# Nanobody designs against SufE

The target was the cysteine desulfuration protein SufE from Gammaproteobacteria.

Target sequence: MTVIDQLVEDFELLSDWDERFNYIMELGEKLPAMPEAEKTEQTLVRGCTSKSWVRGWFTDGRFDFTADSEAIIGRGMLSLARNIYVGKTAREMLEIDLLDFANRTGLMAHLTPTRQKGLHALIMLLRRLASEQLAREEK

Starting nanobody, numbered sequentially along the chain: DVQLVESGGGLVQPGGSLRLSCAASESIVSKYTMAWYRQGPGEQRELVAVIFRGGKTNYADSVKGRFTISRDNAKNMVYLLMSNLRPEDTAVYYCNRFLYEPWGQGTQVTVSS

Predicted starting complex, target first:
């Protein structure tokens, strides 16, 4: 019934890991270019062995972001996150658990421990941006 | 912004056939995994069929063997051939890039005796 439950059901139509991985690579190819000026120490994601950057903002309470990653799985997850989170309010973002999605679809299980940590860091960063925005809105 | 226009719906008797078409406003059909979804009365939207960039196809169990997704990259078109239609196939059908939003208006398919 949740957005994540529906996404997991849809993703499961990709019947094996090769199909799921190929789709994640397709998504990574579609990640919009991040301007080099935005790749700074402030946008760098801590906890990723492969360099990754995220710059997020809210306009009229709706989320948008630019991002990049040197890891193909990272680019793919960031692109998926754009499809899911762009245009959402901070509250809606917090109701959508991308970590649960990654665990239930096997994306996490097919990664080395180091890459699992990196993907987790990316997901938690997006969640932190929403939490901080929600706190600002409640003041 | 990409626009997708569905057509080909209509009223059909059980056991009948229809072909749905999806025209994209930009050259995207060859570049994305494409999908058909449907939403029946009072139901949640569900994924019906997927066609990967390489041409492999997958189907929901409820339509497997009865529906065929295809595409024409040169015409930037996606199709859904529906056969042996049942009353439970009654829905608004939507075409989109797999797991993308927003949705178009869709095309109504009604299977009724």
């Amino acid at each position: 019934m949740t957005v994540i439950d529906q996404l997991v059901e849809d993703f499961e139509l990709l019947s094996d890991w090769d199909e799921r991985f190929n789709y994640i690579m397709e998504l990574g190819e579609k990640l919009p270019a991040m301007p080099e000026a935005e790749k700074t120490e402030q946008t760098l994601v801590r906890g990723c062995t492969s360099k990754s950057w995220v710059r997020g903002w809210f306009t009229d309470g709706r989320f948008d972001f630019t991002a990049d990653s040197e890891a193909i799985i990272g680019r793919g997850m960031l692109s998926l996150a754009r499809n899911i989170y762009v245009g959402k309010t901070a509250r809606e973002m917090l109701e959508i658990d991308l970590l649960d999605f990654a665990n239930r679809t096997g994306l996490m299980a097919h990664l080395t421990p180091t890459r699992q940590k990196g993907l987790h860091a990316l997901i938690m960063l997006l969640r932190r941006l929403a939490s901080e925005q929600l706190a600002r809105e409640e003041k | 912004d990409v626009q997708l226009v569905e057509s080909g719906g209509g009223l059909v008797q059980p056991g009948g056939s229809l072909r749905l078409s999806c025209a994209a406003s930009e050259s995207i059909v060859s570049k994305y995994t494409m999908a058909w979804y449907r939403q029946g009365p009072g139901e949640q939207r569900e994924l019906v069929a997927v066609i990967f960039r390489g041409g492999k196809t997958n189907y929901a169990d409820s339509v497997k063997g009865r529906f065929t997704i295809s595409r024409d990259n040169a015409k930037n078109m996606v199709y859904l051939l529906m056969s042996n239609l049942r009353p439970e196939d009654t829905a608004v059908y939507y075409c989109n890039r797999f797991l993308y939003e927003p949705w178009g208006q869709g095309t109504q398919v009604t299977v009724s005796s």

All structures and binding changes were computational predictions, not measurements.

## 1. Lys31→Glu/Phe98→Leu

Once Lys31→Glu/Phe98→Leu was introduced, binding was expected to increase relative to the starting nanobody. In CDR1, Glu31 kept the backbone hydrogen bond to target Lys30 and added a salt bridge to it. In CDR3, Leu98 retained the contacts with target Leu14 and Tyr23 but no longer lay against Asp10. Neither edit was tried alone, so the gain could not be assigned to either. This design became the parent.

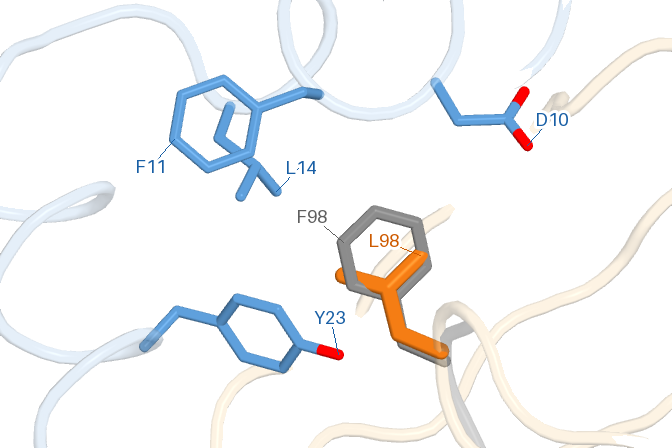
Phe98→Leu, with the old side chain gray, the new one orange, and target Asp10, Phe11, Leu14 and Tyr23 blue. These views use one predicted model apiece and draw its polar contacts as dashes; the text goes by what most predictions agree on, which may be fewer bonds.

## 2. Tyr32→Lys

With Tyr32→Lys in place, the binder was predicted to underperform the parent by a wide margin. The CDR1 tyrosine had rested against target Lys30. Repulsion between the two lysines was a plausible cause, but the variant could not be placed reliably on the target, so its contacts were unknown. The edit was dropped.

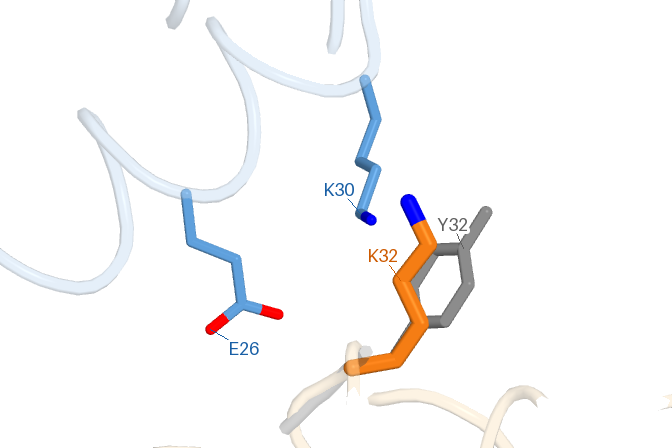
Tyr32→Lys, laid onto the parent's pose, with target Glu26 and Lys30.

## 3. Phe52→Arg

When Phe52→Arg was applied, predicted binding went up. The CDR2 phenylalanine had packed against target Leu14 and Glu19. Arginine instead hydrogen-bonded to the Glu19 backbone, lay along Tyr23 and formed a salt bridge with Glu26. A long, positive side chain probably suited this acidic patch better than a nonpolar ring. Among other shifts, binder Asn58 moved its hydrogen bond from target Ser15 to Glu19. The edit was carried forward.

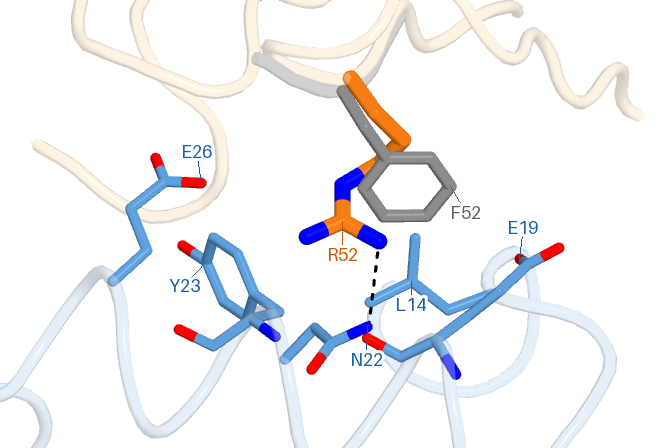
Phe52→Arg with target Leu14, Glu19, Asn22, Tyr23 and Glu26.

## 4. Leu99→Met

In modelled binding, the Leu99→Met design improved on the parent. Leucine at this CDR3 position had packed only against target Tyr23, whereas methionine also reached Leu7, Phe11 and Phe101 and preserved the backbone hydrogen bond to Asn83. Its longer, flexible side chain appeared to fill a hydrophobic pocket more completely. This design became the parent.

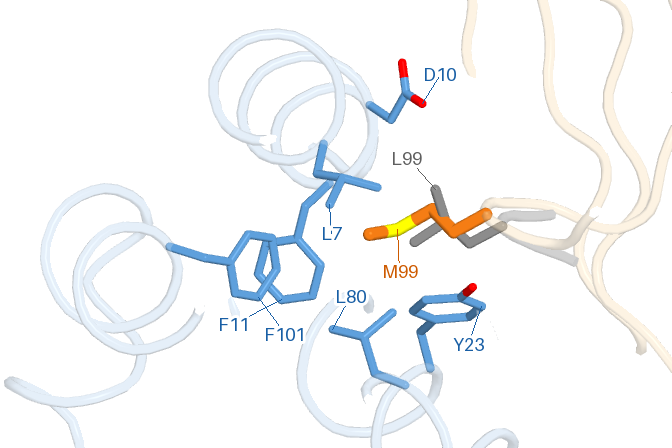
Leu99→Met with target Leu7, Phe11, Tyr23, Leu80 and Phe101.

## 5. Met99→Tyr

Once Met99→Tyr was made, binding was expected to decrease sharply relative to the parent. Tyrosine still touched target Leu7, Phe11 and Tyr23, and it added contact with Asp10 and a hydrogen bond to the Phe11 backbone. However, it lost target Phe101, and binder Tyr100 came away from target Asn83. The pocket probably accommodated a rigid ring with a polar tip poorly, despite the extra bond. Met99 was retained.

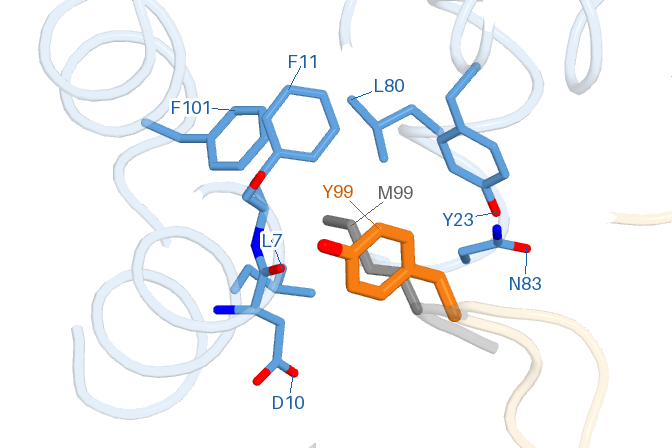
Met99→Tyr with target Leu7, Asp10, Phe11, Tyr23, Asn83 and Phe101.

## 6. Tyr32→Asp/Arg53→Lys

With Tyr32→Asp/Arg53→Lys in place, the binder was predicted to underperform the parent. Asp32 replaced packing against target Lys30 with a salt bridge, but brought its negative charge close to Glu26. In CDR2, Lys53 kept the salt bridge to target Glu29 and avoided arginine's close approach to Lys30, yet gave up both packing and charge pairing with Glu26. Either edit could have caused the decline, and neither was kept.

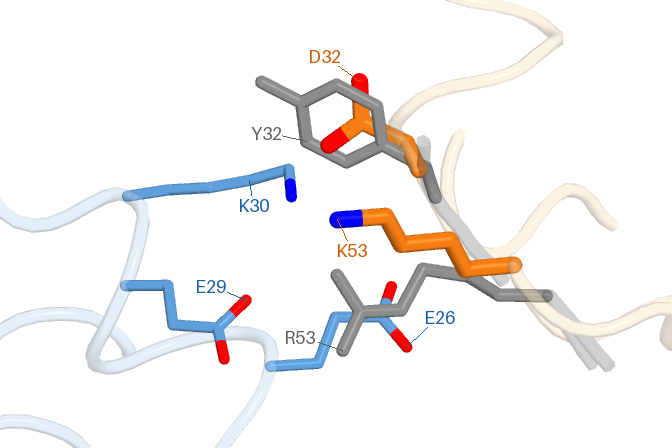
Tyr32→Asp/Arg53→Lys with target Glu26, Glu29 and Lys30.

## 7. Asn58→His

When Asn58→His was applied, computed binding stayed flat. The CDR2 asparagine had touched target Leu13 and hydrogen-bonded to Glu19. Histidine lost that bond but packed against Leu13, Leu14 and Glu19, while binder Arg52 gained a salt bridge to target Glu19. The gains and losses may have cancelled, and the parent was retained.

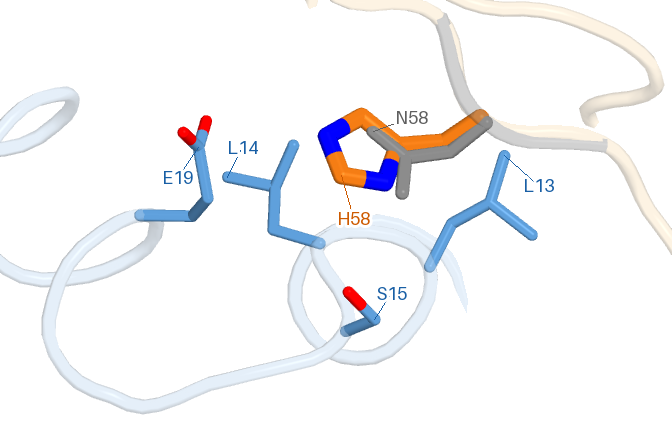
Asn58→His with target Leu13, Leu14, Ser15 and Glu19.

## 8. Val50→Leu

Binding-wise, the Val50→Leu design was predicted to be essentially unchanged. Valine in CDR2 had touched target Leu13, and the larger leucine reached Leu14 as well. This hydrophobic patch seemed to have room for either aliphatic side chain without rewarding the extra contact. Val50 stayed.

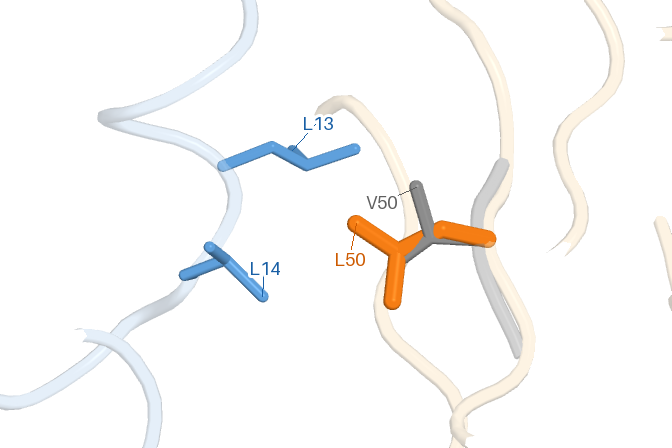
Val50→Leu with target Leu13 and Leu14.

## 9. Leu98→Gln

Once Leu98→Gln was introduced, binding was expected to fall far below the parent's. Glutamine kept the contacts with target Tyr23 and hydrogen-bonded to the side chain and backbone of Asp10, but it lost leucine's packing against Leu14. The new bonds probably could not repay the cost of taking an amide out of water and giving up hydrophobic contact. The edit was discarded.

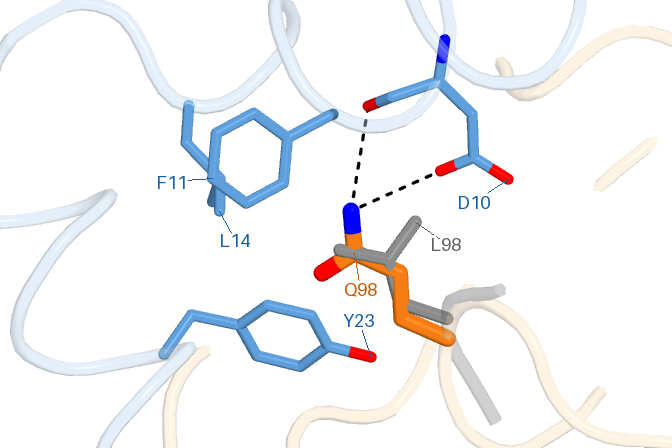
Leu98→Gln with target Asp10, Phe11, Leu14 and Tyr23.

## 10. Tyr32→Ile

With Tyr32→Ile in place, the binder fell short of the parent in predicted binding. Isoleucine still lay against target Lys30, so the local contacts did not explain the decline. Elsewhere, binder Met99 lost its backbone hydrogen bond to target Asn83, binder Tyr100 left target Leu27, and binder Tyr37 met target Asp10. These shifts suggested that the aromatic ring helped seat the whole nanobody. Tyr32 was retained.

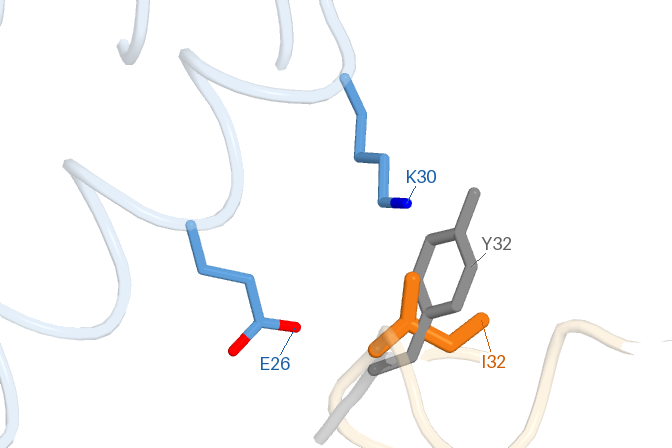
Tyr32→Ile with target Glu26 and Lys30.

## 11. Tyr59→Phe

When Tyr59→Phe was applied, modelled binding held about steady. Both rings at this CDR2 position only grazed target Leu13, so the hydroxyl probably contributed little to the interface. The edit was not carried forward.

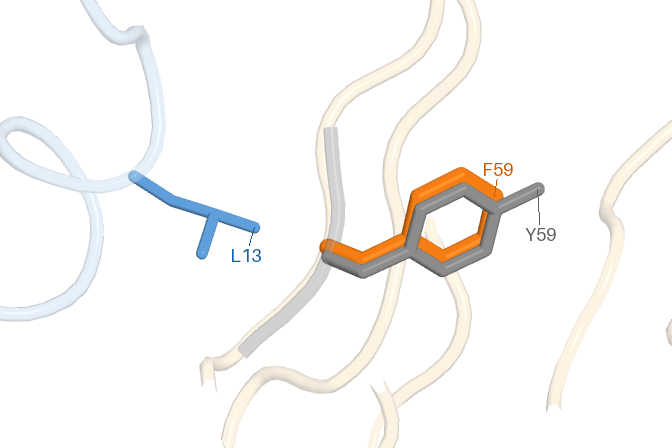
Tyr59→Phe with target Leu13.

## 12. Thr33→Pro/Lys56→Phe

In predicted binding, the Thr33→Pro/Lys56→Phe design was severely impaired. Thr33 in CDR1 had hydrogen-bonded to target Glu26 through both backbone and side chain. Proline, which has neither a backbone NH nor a hydroxyl, kept only the packing against Tyr23. In CDR2, Lys56 had lain against target Glu19 and formed a salt bridge with it, whereas phenylalanine found no lasting contact. Both edits removed bonds to acidic residues, but their effects could not be separated. Both were dropped.

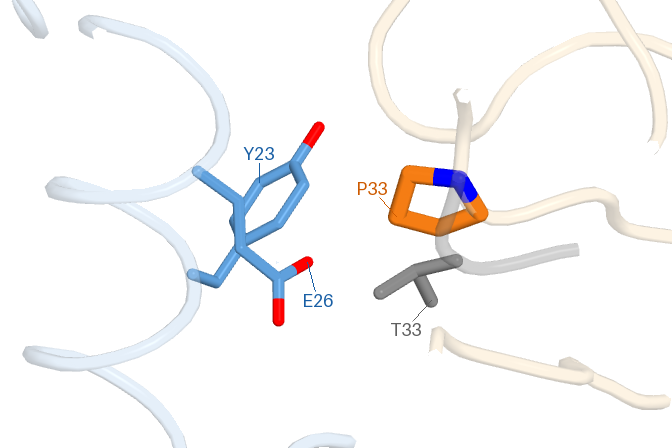
Thr33→Pro with target Tyr23 and Glu26.

## 13. Thr33→Tyr

Once Thr33→Tyr was made, binding was expected to decrease greatly relative to the parent. Tyrosine packed against target Leu14 as well as Tyr23 but, like proline, lost the hydrogen bonds to Glu26. Binder Arg52 also lost its bond to the backbone of target Glu19. This single edit suggested that a small hydrogen-bond donor mattered more here than added packing. Thr33 stayed.

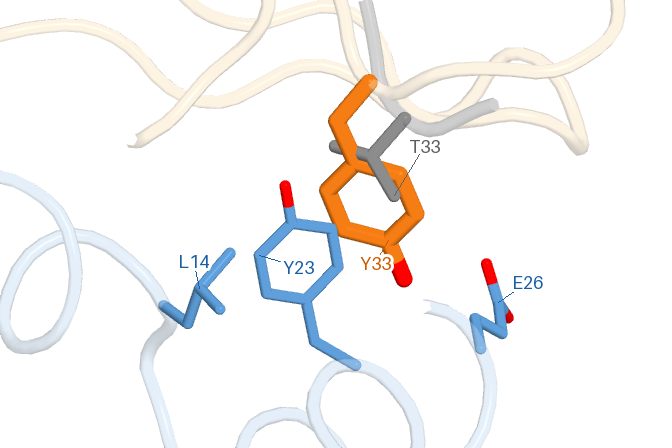
Thr33→Tyr with target Leu14, Tyr23 and Glu26.

## 14. Asn58→Lys

With Asn58→Lys in place, the binder was predicted to roughly match the parent. Lysine stayed against target Leu13, exchanged the hydrogen bond to Glu19 for a salt bridge, and hydrogen-bonded to Ser15. Binder Lys56 already paired with target Glu19, which may have limited the value of another positive charge. As with histidine, the position seemed tolerant, and the parent was kept.

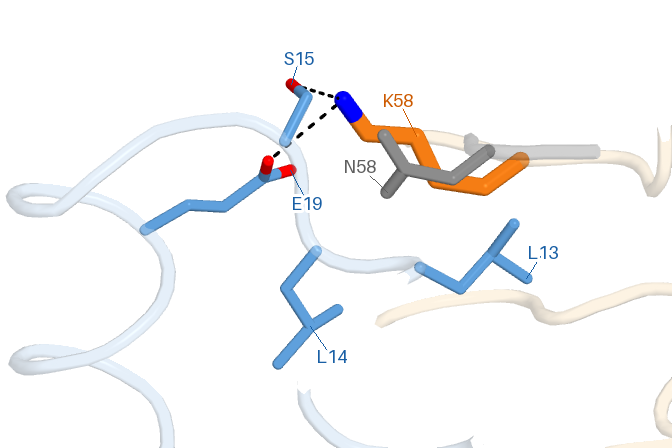
Asn58→Lys with target Leu13, Leu14, Ser15 and Glu19.

## 15. Glu31→Asp

When Glu31→Asp was applied, computed binding stayed about level. The shorter aspartate lost the salt bridge to target Lys30 and made a backbone hydrogen bond to it instead. That salt bridge therefore seemed dispensable, at least while the position remained acidic. Glu31 was retained.

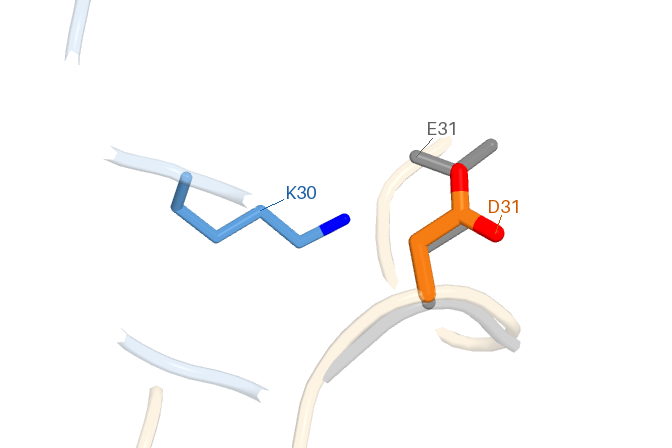
Glu31→Asp with target Lys30.

## The resulting nanobody

Design 4 was the best overall, carrying Lys31→Glu/Phe52→Arg/Phe98→Leu/Leu99→Met. It was predicted to bind far better than the starting nanobody, and its interface was modelled with confidence.

Final sequence: DVQLVESGGGLVQPGGSLRLSCAASESIVSEYTMAWYRQGPGEQRELVAVIRRGGKTNYADSVKGRFTISRDNAKNMVYLLMSNLRPEDTAVYYCNRLMYEPWGQGTQVTVSS

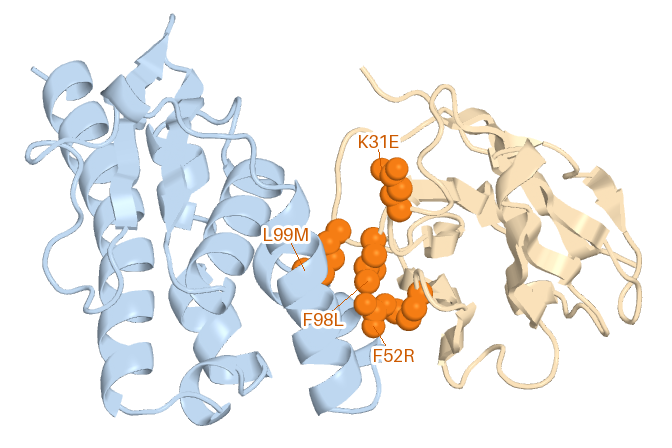
The whole final complex, with the target pale blue, the binder pale orange, and side chains that differ from the start as orange spheres.

## What the predictions favored

On the target's hydrophobic surface, the predictions favored well-fitting nonpolar side chains from CDR3: a flexible methionine at binder position 99, reaching target Leu7, Phe11, Tyr23 and Phe101, and leucine at 98, against target Leu14 and Tyr23.

Along the acidic stretch of target Glu19, Glu26 and Glu29, they favored positive charges and hydrogen-bond donors. Single edits supported arginine at binder position 52 and the small threonine at 33. Binder Arg53 and Lys56 also formed salt bridges there, but were changed only alongside other edits. Next to target Lys30, tyrosine was the best residue tried at binder position 32, while either acidic residue served at 31. Binder positions 50, 58 and 59 accepted the substitutions tried without clear benefit.

The binder changes to avoid were a polar side chain at 98, a bulky polar ring at 99, loss of the aromatic ring at 32, and replacements at 33 that gave up the bonds to target Glu26. Extra contacts alone did not ensure better predicted binding, particularly when they displaced existing packing or hydrogen bonds.